Side-chain swaps in a minibinder against a Rap1a domain-containing protein

The target was the Rap1a immunity protein domain-containing protein from Bosea sp. BK604.

Target sequence: MRRWLALAGFVAVMVTATSARAEMAAKLWLERYDAAGDGKPVYEIQIRSIENGISWVQASLKTEKTICPPGNLVLQDKQIVSILREASRRNPDIADAPLGAALFYSLRGVFPCDKR

Starting binder sequence: QDEEEQERAEELARNDPAGREQAAEDLATAEGTLAQVESTPPASEEERRVQERSAAAMRRMIERNRRILQ

Predicted starting complex, target first:
């Protein structure tokens, strides 16, 4: 009886942990986006929201920020996707990273700050 | 090595109709982004350097996508 309870508890934890780590890699996200047809706006809202979050965190870092786009640039959804796709094409580590990290590294690669 | 990986990825995309379609979209998007960056005179020397660096990055993206489409 105790062995069955332990096995059931172990399985439940494994399933829960697996579910909690279901963030898509950038490569998979791009594949789904490219295949989404009329569903593309849902993906575009998601990646814009992630970009907005990155921008707010960067603004809070002041002199420690690492992403420095021009002040007159307002990134559109398709610009964000293109930056991610191009970075993922060139760097397998970005392609395999979770979407948020992949986008962060992609933006840093295109818009680095001056070294000071 | 990174150049070899980039060249291989470009060749794979060139030989895939979906890859060429994606490159055409990315090319147009990069051209629009470049135009936006260059559309406003910089307010300071620091902003000028940021704009020039960003424009150079967009030109590299344009060139990479053009290579896919050739």
């Amino acid at each position: 009886m105790r062995r069955w309870l332990a096995l059931a508890g172990f399985v439940a934890v494994m399933v829960t942990a697996t579910s909690a780590r279901a963030e898509m890699a950038a490569k998979l996200w791009l594949e789904r986006y490219d295949a989404a047809g009329d569903g593309k706006p849902v993906y575009e809202i998601q990646i814009r929201s992630i970009e907005n979050g990155i921008s707010w965190v960067q603004a809070s870092l002041k002199t420690e920020k690492t992403i420095c786009p021009p002040g007159n640039l307002v990134l559109q959804d398709k610009q964000i996707v293109s930056i991610l796709r191009e970075a993922s094409r060139r760097n397998p580590d970005i392609a395999d990273a979770p979407l948020g990290a992949a986008l962060f590294y992609s933006l840093r690669g295109v818009f680095p700050c001056d070294k000071r | 090595q990174d150049e070899e990986e980039q060249e291989r990825a470009e060749e794979l995309a060139r030989n895939d109709p979906a890859g060429r379609e994606q490159a055409a979209e990315d090319l147009a998007t990069a051209e629009g982004t470049l135009a936006q960056v260059e559309s406003t005179p910089p307010a300071s020397e620091e902003e000028r350097r940021v704009q020039e660096r960003s424009a150079a990055a967009m030109r590299r993206m344009i060139e990479r996508n053009r290579r896919i489409l050739q």

All structures and binding changes described here were predicted by a computational model, not observed in experiments.

The first mutant, A57V, was predicted to weaken affinity greatly relative to the starting design. In binder helix 3, A57 had rested against target V110, whereas the mutant could not be placed reliably on the target. Valine branches close to the backbone, which may have suited this helical site poorly.

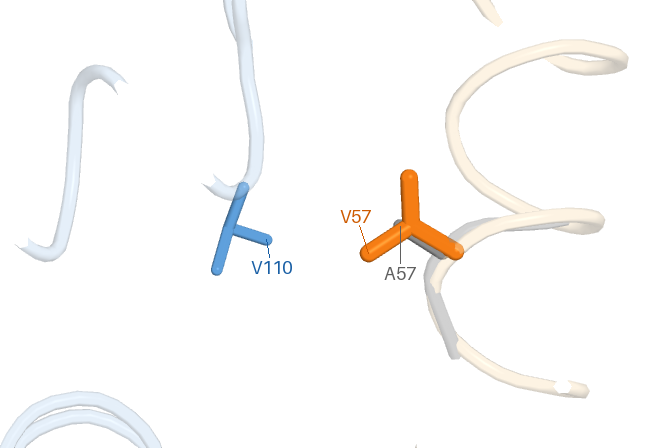
A57V is shown near target V110, with the old side chain in gray, the new one in orange and the target in blue. Here and below, any dashes link polar atoms that lie close in one sampled model; a bond that most other predictions lack is treated as absent in the text.

The model indicated that Q6E severely weakened the interface. Q6, in binder helix 1, had lain against target R90. A glutamate might have paired with that arginine, but no dependable pose emerged, and the contacts did not explain the loss.

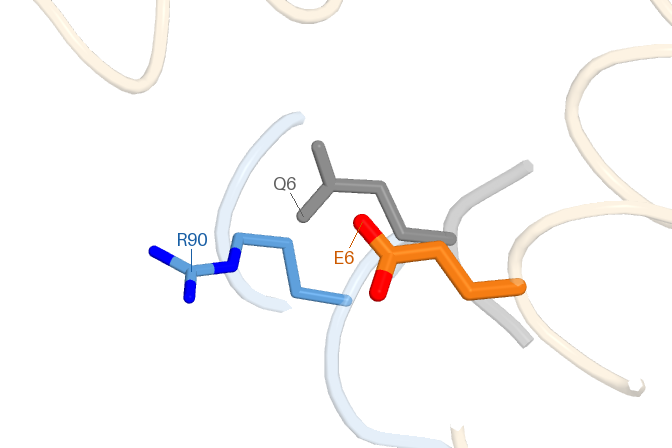
Q6E is shown beside target R90.

In the E47L/R49K/A57F mutant, predicted recognition was far poorer than in the starting design. Along binder helix 3, E47 had hydrogen-bonded to the backbone of target G71, R49 had formed a salt bridge with target D114, and A57 had touched target V110. The mutant's binding mode was uncertain, and no single swap could be blamed.

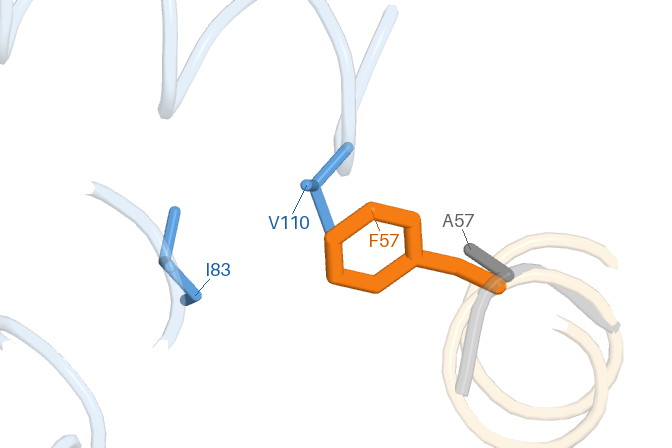
A57F is overlaid on the earlier design's pose, near target I83 and V110.

As a result of E47R, predicted affinity decreased. The swap reversed the charge of the helix 3 residue that had bonded to the target G71 backbone. It may have disturbed the fit against that loop, although there was no reliable complex to confirm this.

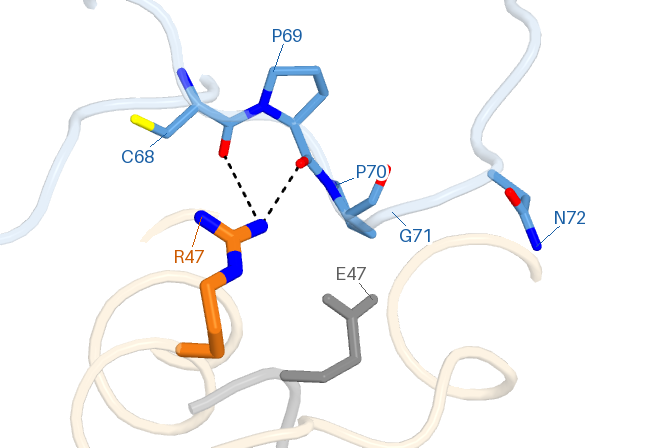
E47R is shown with the target loop from C68 to N72.

The T33I mutant outperformed the starting design in predicted binding. In binder helix 2, T33 had contacted target L73 and hydrogen-bonded to target Q79. Isoleucine gave up the bond but packed against both residues and also reached target L75, suggesting that this leucine-lined patch preferred a nonpolar partner. Nearby, binder T29 gained a hydrogen bond to target S82, and binder Q36 shifted its bond from the backbone of target N72 to that of V74. This mutant became the best design so far.

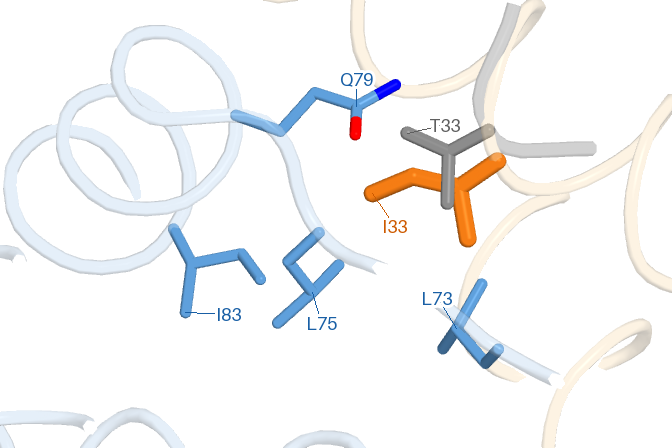
T33I is shown among target L73, L75, Q79 and I83.

Adding V50T/S54W/R64Y was predicted to weaken affinity sharply. In binder helix 3, V50 and S54 had packed against target P70, with S54 also meeting target F111, while R64 had formed a salt bridge with target E86. The model found no convincing placement for the mutant. Tryptophan may have been too bulky for the serine's site, but its effect was not isolated.

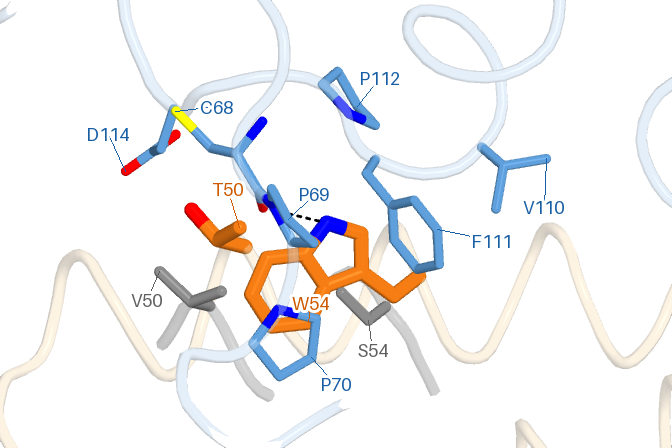
S54W and V50T are shown with target residues including P70, F111 and P112.

According to the model, G32N/R64E/N65L greatly weakened the interface. N32, in binder helix 2, gained a hydrogen bond to target Q79, while L65, in helix 3, lost the asparagine's bond to target R89. Binder R64 had paired with target E86 while lying near the like-charged R90; E64 paired with R90 but lay near E86, exchanging one likely repulsion for another. Polar contacts with target G71, S82 and R85 also disappeared, so the loss may have had several sources.

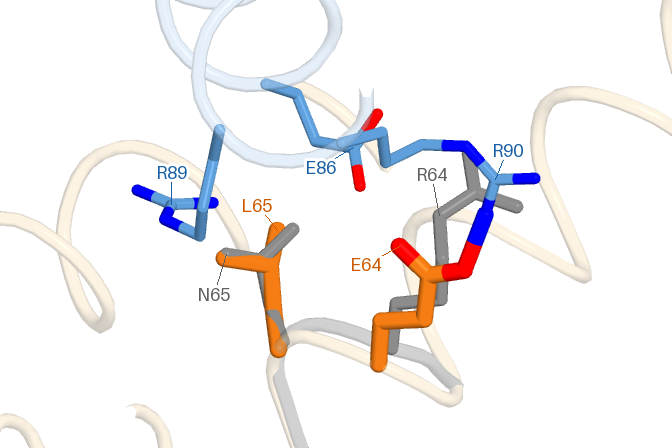
R64E and N65L are shown with target E86, R89 and R90.

In the E5S/A23G mutant, computed recognition was much poorer than in the best design so far. Binder E5, in helix 1, and A23, in helix 2, had only grazed target P92 and R89, respectively. These marginal contacts did not explain why the mutant lacked a reliable pose, though glycine may have destabilized its helix.

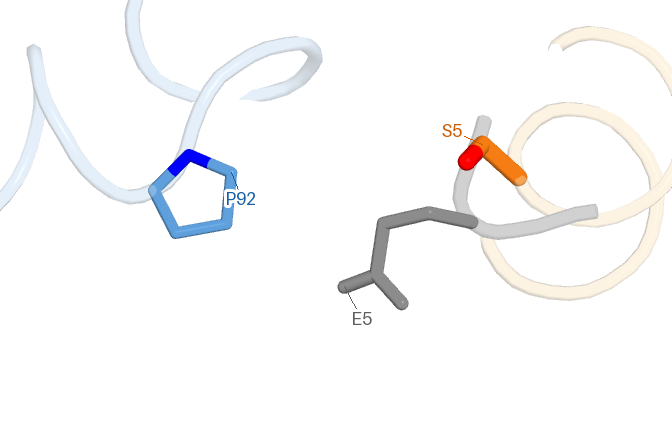
E5S is overlaid on the earlier design's pose, near target P92.

With T29S/R64H, predicted affinity increased greatly. In binder helix 2, S29 retained the threonine's packing against target Q79 and its hydrogen bond to target S82. In helix 3, H64 gave up the salt bridge to target E86, instead packing against and hydrogen-bonding to target R89. A largely neutral histidine plausibly avoided the repulsion that both arginine and glutamate had faced. However, neutral tyrosine had appeared there in a losing mutant, and neither new swap was tested alone. Both were carried forward with T33I.

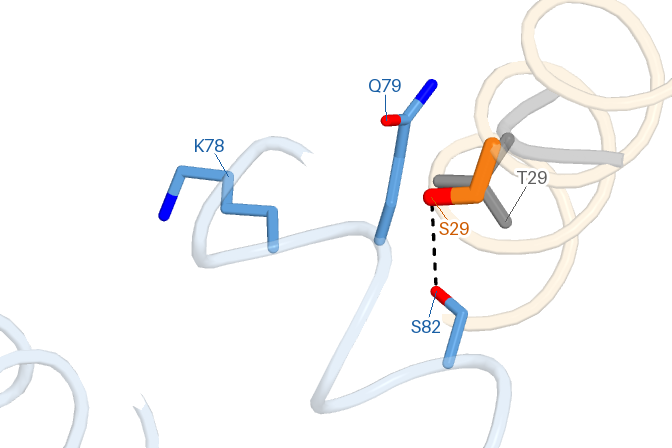
T29S is shown with target K78, Q79 and S82.

The I33Q mutant fell far short of the best design so far in predicted binding. Binder I33 had by then nestled among target L75, Q79, I83 and F111, and with glutamine the model could not settle on a complex. Together with the earlier gain over threonine, this pointed to a need for a hydrophobic side chain.

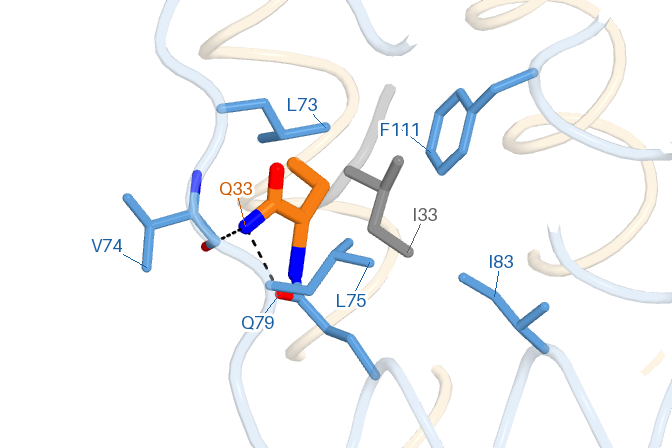
I33Q is shown with target residues including L75, Q79, I83 and F111.

A57M left predicted affinity about as it was and was not kept. Methionine contacted target V110 just as alanine had. Its tolerance suggested that valine's problem had been shape or low helix propensity rather than size, although the two swaps were made in different backgrounds.

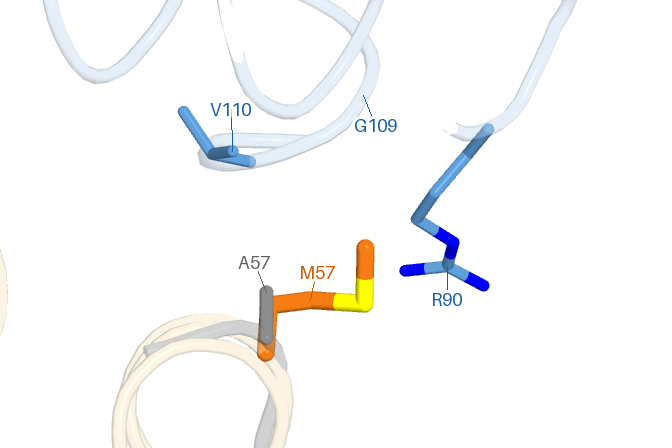
A57M is shown with target R90, G109 and V110.

The model indicated that E46D left the strength of the interface essentially intact. E46, in binder helix 3, had pressed against target D114 despite their shared negative charge. The shorter aspartate lost that packing but stayed close, so any repulsion probably persisted. The swap was not retained.

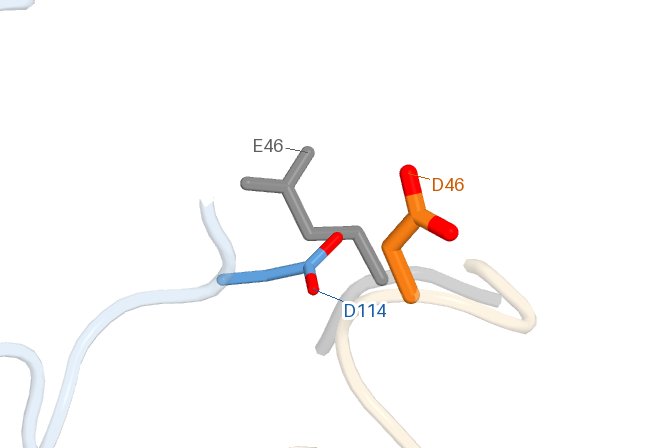
E46D is shown beside target D114.

In the Q6T/E25R/V50L mutant, predicted recognition was poorer than in the best design so far. Binder position 6 had little contact before or after. In helix 2, E25 had only brushed target S82, whereas R25 brought a positive charge near target K40. In helix 3, V50 had packed against target C68, C113 and D114, but leucine kept only C68. Either repulsion or reduced packing could have contributed.

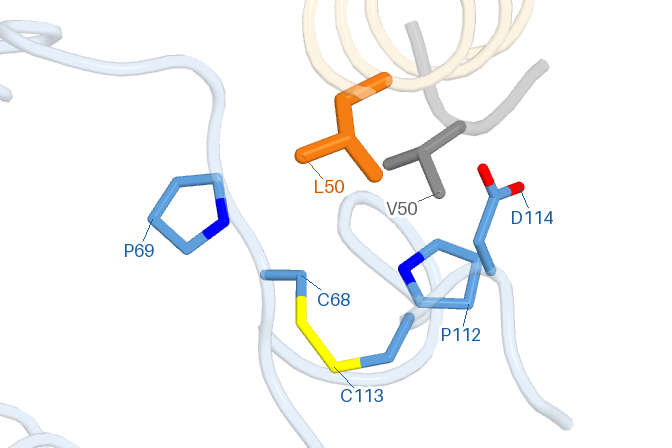
V50L is shown with target residues including C68, C113 and D114.

With D26Q/T40R, predicted affinity held roughly steady. In binder helix 2, Q26 lost the aspartate's salt bridge to target R85, but still hydrogen-bonded to target S82 and added a bond to E86. In the binder loop, T40 had scarcely reached target G71, while R40 leaned against target N72. Gains and losses may have balanced, and neither swap was kept.

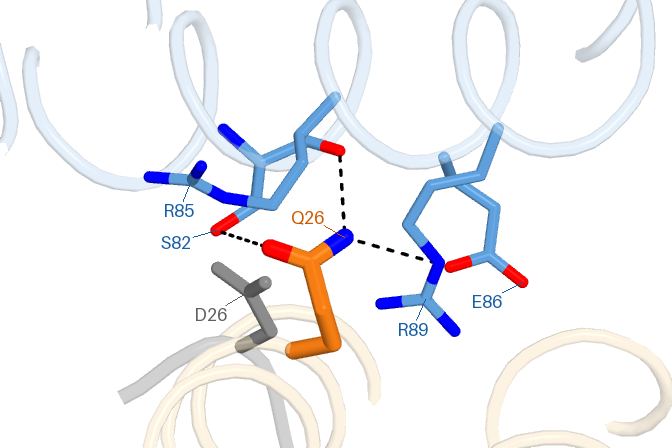
D26Q is shown with target S82, R85, E86 and R89.

The V50S/R53I/R60E mutant outperformed the best design so far in predicted binding. All three swaps lay in binder helix 3. S50 replaced the valine's packing with hydrogen bonds to the backbone of target P112 and D114. I53 lost the arginine's bond to the target C113 backbone but packed against P112 and D114. At binder position 60, a like-charge encounter with target R90 became a salt bridge. Backbone bonding, packing and charge pairing could each have helped, and the three swaps were carried forward together.

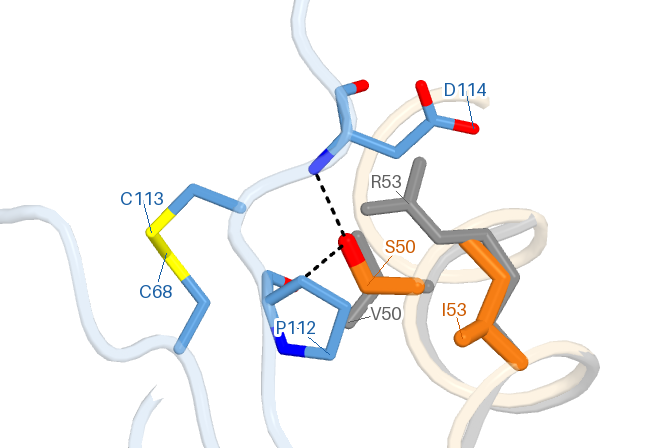
V50S and R53I are shown with target C68, P112, C113 and D114.

E46S/E60R left predicted affinity about the same and was not adopted. Binder S46 hydrogen-bonded to the backbone of target D114, a residue the glutamate had packed against, while R60 traded the salt bridge with target R90 for a like-charge pairing again. Either that bridge mattered little, or the serine compensated for its loss.

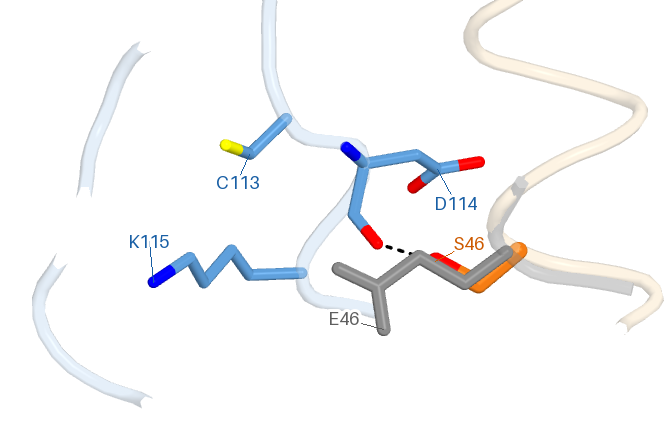
E46S is shown with target C113, D114 and K115.

The best design overall was T29S/T33I/V50S/R53I/R60E/R64H, which had a confidently modelled interface and was predicted to bind far better than the starting design.

Final binder sequence: QDEEEQERAEELARNDPAGREQAAEDLASAEGILAQVESTPPASEEERRSQEISAAAMREMIEHNRRILQ

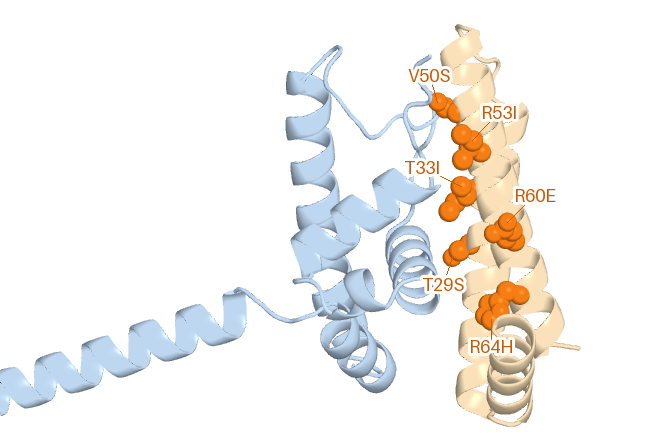
The final complex is shown with the target in pale blue, the binder in pale orange and the side chains that differ from the start as orange spheres.

Overall, the predictions favored an interface carried by binder helices 2 and 3. The clearest preference, supported by single swaps, was for hydrophobic isoleucine at binder position 33, against target L75, Q79, I83 and F111. Polar side chains at binder positions 26 and 29 bonded to target S82. Evidence from combined swaps favored histidine at binder position 64 facing target R89, and a small hydroxyl side chain at 50 with a nonpolar one at 53 along the target P112 to D114 loop, where binder R49 supplied a salt bridge. Glutamate at binder position 60 complemented target R90 but was not shown to be essential.

The predictions disfavored a polar residue at binder position 33, valine at 57, glutamate at 6 and arginine at 47. More tentatively, because these came with other swaps, they argued against bulky aromatics at 54 and 57, glycine at 23, a positive charge at 25, and either charge at 64, between target E86 and R90.